Amino acid replacements in a nanobody against a bacterial DUF1902 domain-containing protein

Target, a bacterial DUF1902 domain-containing protein: MSAMQKPLLIRVEWDEEAAVWSADSDDIPGLATEASTVDDLTDKLKQMIPELLVLNGIHLAGDIAYEILIRRFDSISAHAA

Starting nanobody (VHH), numbered sequentially: QVQLVESGGGLVQAGASLRLSCAASGSISSPIILSVGWYRQAPGKQRELVAAINNADRSTNYADSVKGRFTISRDRAKNMVYLQMNSLKPEDTAVYYCNFKLFRSGEPYDSWGQGTQVTVSS

In silico complex, binder last:
Amino acid sequence: MSAMQKPLLIRVEWDEEAAVWSADSDDIPGLATEASTVDDLTDKLKQMIPELLVLNGIHLAGDIAYEILIRRFDSISAHAA
Amino acid sequence: QVQLVESGGGLVQAGASLRLSCAASGSISSPIILSVGWYRQAPGKQRELVAAINNADRSTNYADSVKGRFTISRDRAKNMVYLQMNSLKPEDTAVYYCNFKLFRSGEPYDSWGQGTQVTVSS
């Protein structure tokens, strides 16, 4: 049995200028995609990850494990509404 | 199915500017986008690349004849691709086509718009 595969890491950040959630990964060459909501983005990633692995000639045994790390910085006013 | 619709073409005098727009719709969230770009075809000539953006690294590629005058850009939230055309010359007269190079189900393929006419008079 081969060693247990580490999950592919996908970074998701809010792109303030483009007003989208943006996804990329050092583990998945060519992953560069976006969506207006995190839910839509994660649904999109499920479809895209297998296709991107095929595109890159990457073959992984068994199920594809991946981890999504989502980051957003924001602030809120302390003033009364 | 990715559908592409171009707009912004027209008749202008040499030296003028135009901005072409390409609206992408349909199932654009499903296929892998490899590149987005603009091609053009003048009467009696072959379709040629004008400008393209590589999706993964966002690098741009321009035909030598348009470098410094044309700028490709993309609004990912609105699924729009633009071509800003400055200092237009009669040689730029052509039908301009939006193009997405896509990958789905293990196969690359192209999607094309219907084209928008740009005519530059001297």

All structures and binding outcomes described here were computed, and none was measured.

(1) The interface with S29K, A56N and R58N was predicted to be far worse than that of the starting design, which remained the current lead. Binder Ala56 in CDR2 had rested against target Gly30, while Ser29 (CDR1) and Arg58 (CDR2) had grazed target Lys44 and Ser22, respectively. The candidate could not be placed reliably. Charge repulsion near Lys44 or crowding at Gly30 may have contributed.

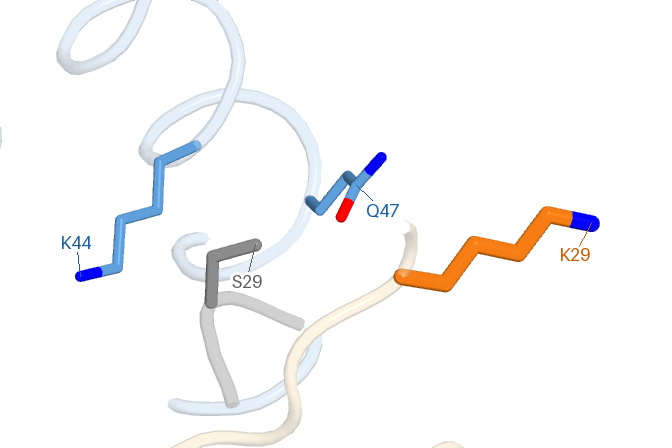
S29K overlaid on the earlier pose near target Lys44 and Gln47, with the old side chain gray, the new one orange and target residues blue. Only one of the repeated predictions is pictured each time, with dashes for its possible hydrogen bonds; the text follows the consensus of the predictions, so the two can differ.

(2) On computational assessment, S105V with G106H looked like a downgrade. Both CDR3 residues had formed backbone hydrogen bonds to Glu51 on a target helix, and no dependable binding mode emerged after their replacement. A branched valine or the loss of a flexible glycine may have disfavored the loop shape behind those bonds.

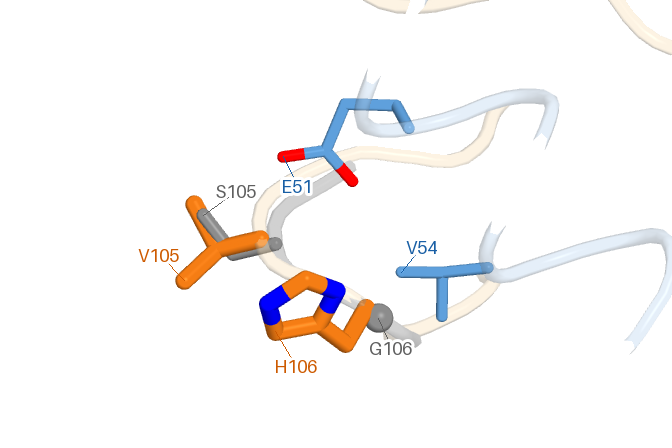
S105V and G106H beside target Glu51 and Val54.

(3) In the L34T and R104L candidate, predicted recognition of the target was poorer than in the current lead. Binder Leu34 (CDR1) and Arg104 (CDR3) had made only marginal contact with target Leu55 and Glu51, respectively. The new complex was uncertain, and these light contacts did not explain the decline.

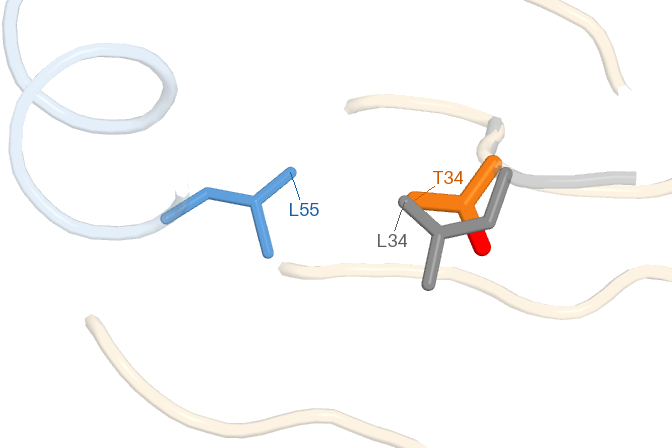
L34T beside target Leu55.

(4) With R104K and S105Q in place, modelled binding was about the same as for the current lead, and neither was adopted. Binder Lys104 preserved the positive charge and the slight contact with target Glu51, while Gln105 kept the backbone hydrogen bond to that residue. A bond made through the main chain could plausibly accommodate different side chains.

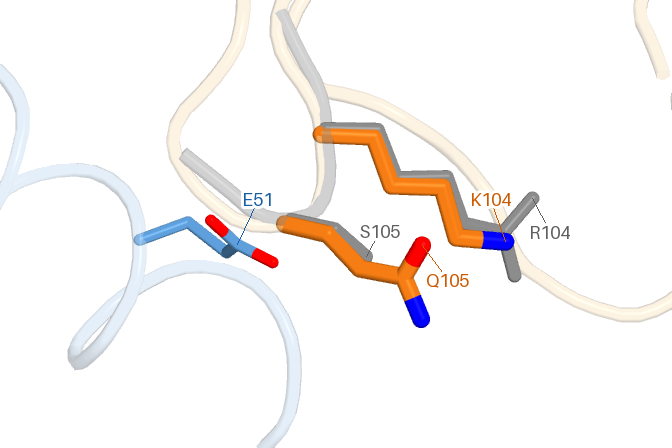
R104K and S105Q beside target Glu51.

(5) Predicted binding with S30H, N55I and S105M improved, and this candidate became the current lead. In CDR1, Ser30 had only brushed target Gln47 and Met48, whereas the larger His30 packed against target Lys44. In CDR2, Ile55 gave up the hydrogen bond from Asn55 to the backbone of target Ala32. Binder Met105 kept the backbone bond to target Glu51, and framework Arg76 gained a hydrogen bond to target Ser22. The new contacts may have outweighed the lost bond, although no single replacement could be credited.

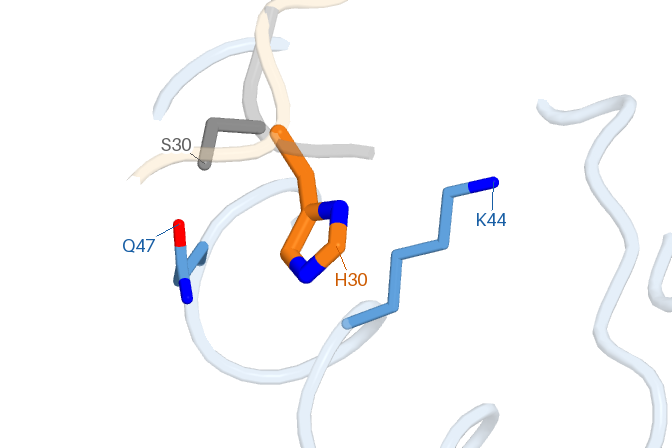
S30H beside target Lys44 and Gln47.

(6) The interface with R104G and E107R was predicted to be better than that of the current lead, and both were carried forward. Binder Gly104, like the arginine before it, scarcely met target Glu51, and position 107 had no persistent target contact before or after. However, binder Phe103 gained packing against target Val54. The benefit may have been indirect, with glycine letting CDR3 settle or the charge reversal at 107 suiting an acidic target.

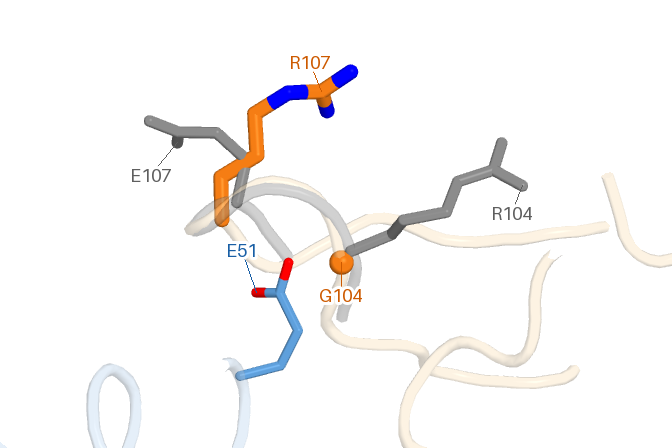
R104G and E107R with target Glu51.

(7) When modelled, I55E, R58G and G106L looked like a severe downgrade. Binder Ile55 and Arg58 had lightly touched target Ala32 and Ser22, and Gly106 had bonded through its backbone to target Glu51. No credible placement was found for the candidate. Leucine may have distorted CDR3, and the more negative CDR2 may have been poorly matched to the acidic target.

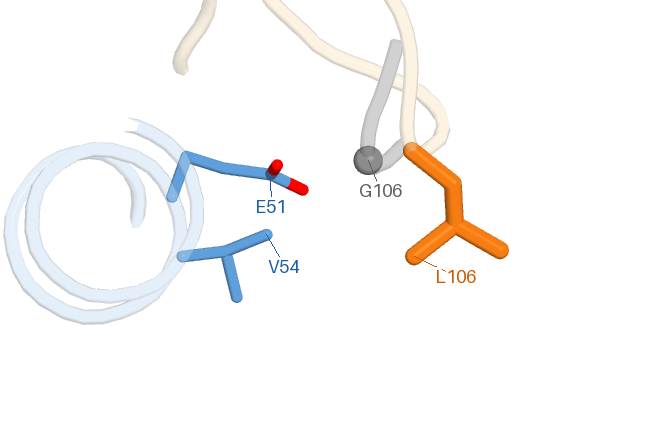
G106L overlaid on the earlier pose near target Glu51 and Val54.

(8) In the I32F, A56P and G106Y candidate, computed recognition was far poorer than in the current lead. Binder Ile32 had nestled against target Met48, Glu51 and Leu52, with Ala56 on target Gly30 and Gly106 bonded to target Glu51. The new contacts could not be assigned with confidence. Aromatic rings at 32 and 106 may have been too bulky for a close approach to the helix, although proline could also have contributed.

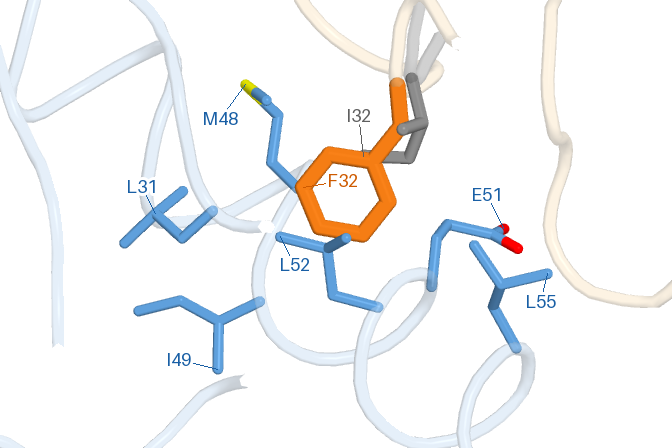
I32F overlaid on the earlier pose among target Leu31, Met48, Ile49, Glu51, Leu52 and Leu55.

(9) With I28L, F103K and M105H in place, binding was expected to be much weaker than for the current lead. Binder Phe103 had covered target Glu51, Val54 and Leu55, Met105 had made its backbone bond to Glu51, and Ile28 had skimmed target Gln47. The candidate had no well-defined orientation on the target. Putting a charged lysine on a largely hydrophobic patch was a plausible cause, though it was not tested alone.

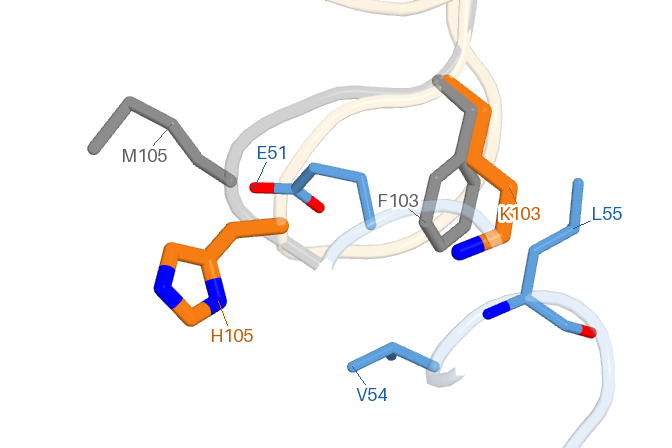
F103K and M105H overlaid on the earlier pose near target Glu51, Val54 and Leu55.

(10) Predicted binding with H30L and F103L worsened sharply. In the current lead, His30 packed against target Lys44 and Gln47 and made a backbone hydrogen bond to Gln47, while Phe103 lay across target Glu51, Val54 and Leu55. No trustworthy complex was obtained with the two leucines, suggesting that hydrophobicity could not substitute for a flat ring at one or both sites.

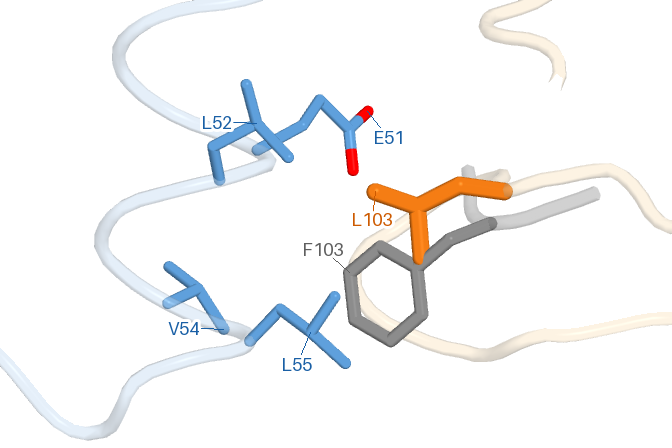
F103L beside target Glu51, Leu52, Val54 and Leu55.

(11) The modelled interface with S29I and I32V was better, and this candidate became the current lead. Binder Ile29 made only glancing contact with target Gln47, as serine had. Val32, one carbon smaller than isoleucine, retained packing against target Met48 and Leu52 but no longer packed against Glu51. Valine may have fitted this hydrophobic surface more comfortably, but the contacts did not clearly account for the gain.

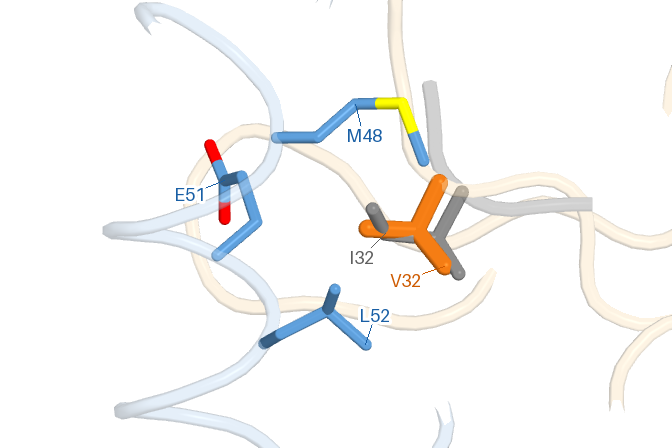
I32V beside target Met48, Glu51 and Leu52.

(12) Assessed computationally, I28T, F103L and M105Q looked like a large step down. Binder Ile28 had by then formed a backbone hydrogen bond to target Gln47, which Thr28 merely grazed. Binder Leu103 still packed against target Glu51 and Leu55 but lost Val54, and Gln105 retained the backbone bond to Glu51. Because glutamine had been tolerated at 105 in candidate 4, the losses at 28 and 103 were the likelier causes.

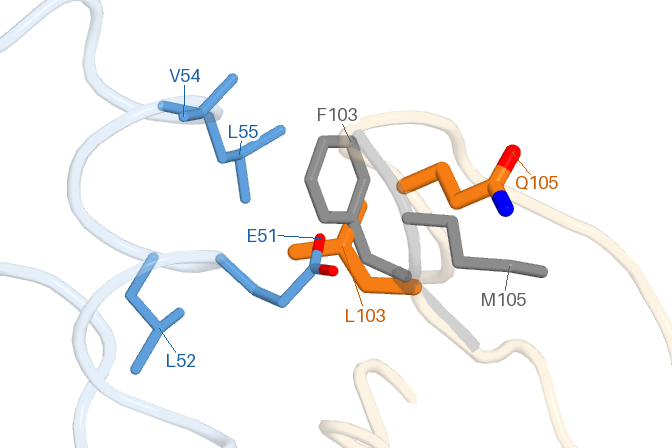
F103L and M105Q beside target Glu51, Leu52, Val54 and Leu55.

(13) In the I55L and A56P candidate, predicted recognition was poorer than in the current lead. Binder Leu55 lost the faint contact that isoleucine had made with target Ala32, whereas Pro56 sat against target Gly30 as alanine had. These small differences left the cause unclear, although proline may have constrained the CDR2 backbone unfavorably.

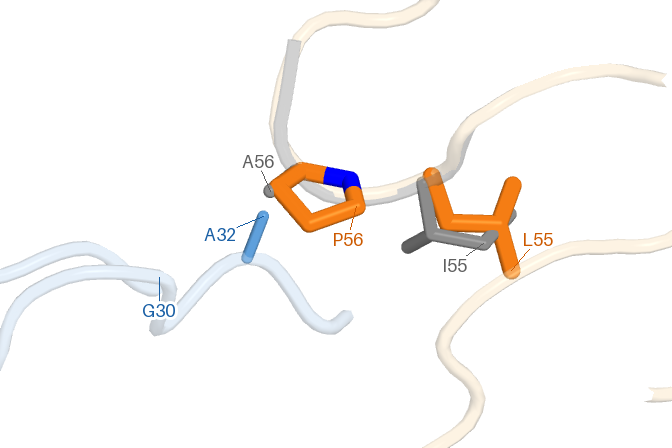
I55L and A56P beside target Gly30 and Ala32.

(14) With V32P, G104L and M105S in place, computed binding was far weaker than for the current lead. Binder Val32 had packed against target Met48 and Leu52, Gly104 had brushed target Glu51, and Met105 had bonded to it through the backbone. The candidate's position on the target was unresolved. Introducing proline into CDR1 and removing glycine from CDR3 may have reshaped both loops facing the helix.

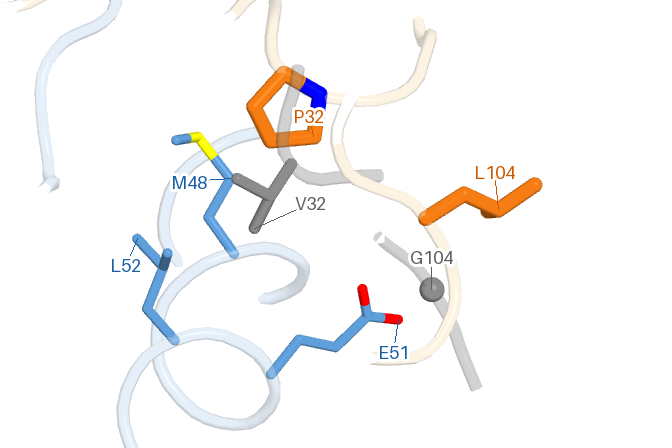
V32P and G104L beside target Met48, Glu51 and Leu52.

(15) Modelled binding with F103V and G106A worsened greatly. Binder Val103 only just reached target Glu51 and Leu55, where phenylalanine had packed against both and against Val54. Binder Ala106 kept the backbone bond to Glu51 and added its own packing against Val54. That addition apparently did not compensate for the missing ring, although the two replacements were not separated.

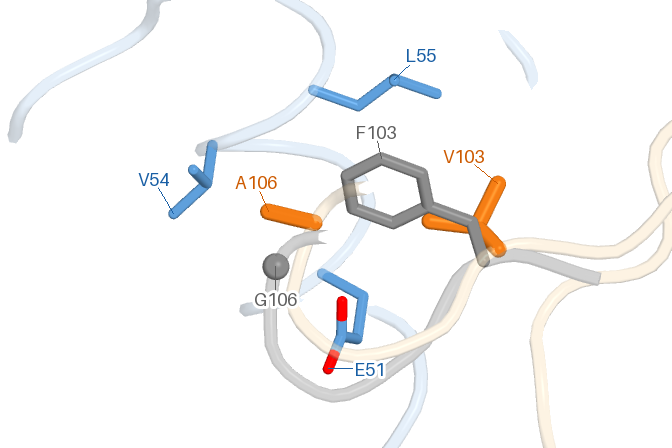
F103V and G106A beside target Glu51, Val54 and Leu55.

(16) The interface with L34V and R58Y was predicted to be far worse than that of the current lead. Binder Leu34 and Arg58 had been in slight contact with target Leu55 and Ser22, respectively, and the candidate gave no reliable complex. Such sparse contacts did not explain so large a loss.

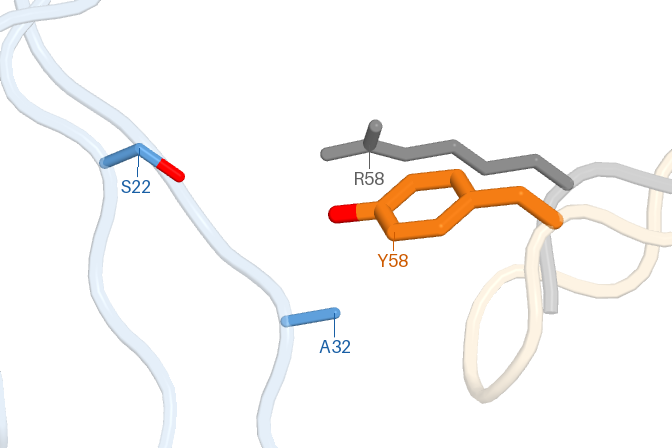
R58Y beside target Ser22 and Ala32.

(17) In the calculations, L34Q with R58Y looked like a major downgrade. The same light contacts with target Leu55 and Ser22 were involved, and placement was again uncertain. The shared tyrosine may have been responsible, by adding a rigid ring or removing a positive charge. Alternatively, binder Leu34 may have supported the loop structure, since every candidate that replaced it fared worse.

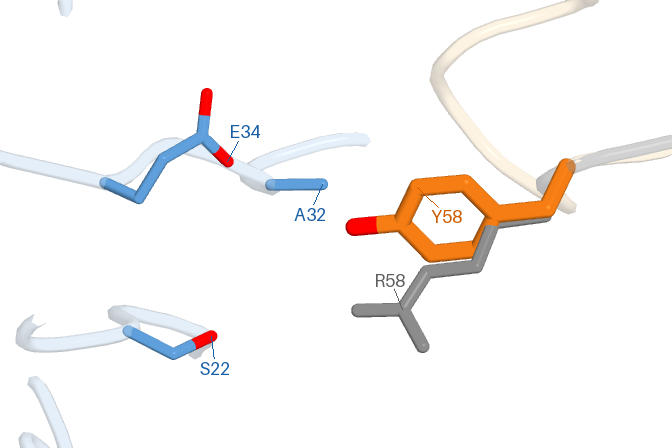
R58Y overlaid on the earlier pose near target Ser22, Ala32 and Glu34.

Candidate 11 was the best design overall, carrying S29I, S30H, I32V, N55I, R104G, S105M and E107R. It was predicted to bind far better than the starting nanobody, and its interface was modelled with confidence.

Final sequence: QVQLVESGGGLVQAGASLRLSCAASGSIIHPVILSVGWYRQAPGKQRELVAAINIADRSTNYADSVKGRFTISRDRAKNMVYLQMNSLKPEDTAVYYCNFKLFGMGRPYDSWGQGTQVTVSS

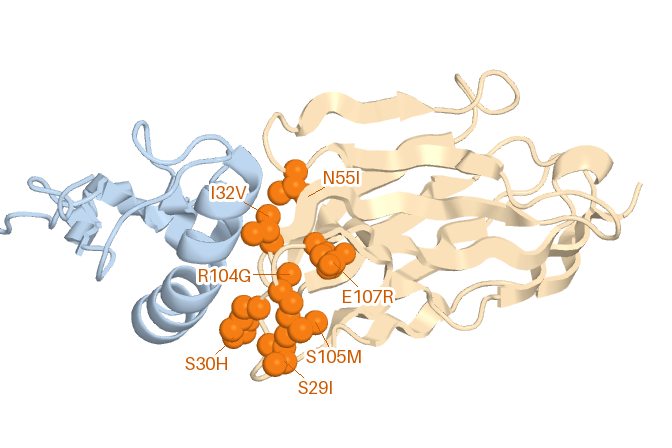
The final complex, with the target pale blue, the binder pale orange and side chains that differ from the start as orange spheres.

Taken together, the predictions favored a binder that engaged the target's helical surface from Lys44 to Leu55 with both CDR1 and CDR3. In CDR1, this meant histidine at 30 against target Lys44 and Gln47, a compact hydrophobic residue at 32 against target Met48 and Leu52, and backbone hydrogen bonds from 28 and 30 to Gln47. In CDR3, it meant phenylalanine at 103 across target Glu51, Val54 and Leu55, with backbone bonds from 105 and 106 to Glu51. Serine, glutamine and methionine all supported the bond at 105, and the best design had glycine at 104 and 106. Elsewhere, the small binder Ala56 lay against target Gly30, framework Arg74 and Arg76 formed salt bridges with target Glu34, and Arg76 also paired with target Asp15, although neither arginine was varied.

The predictions disfavored candidates that replaced binder Phe103, Leu34, Ala56 or Arg58, put a bulky residue at 106, or placed phenylalanine or proline at 32. Each of these preferences was inferred from replacements made in combination.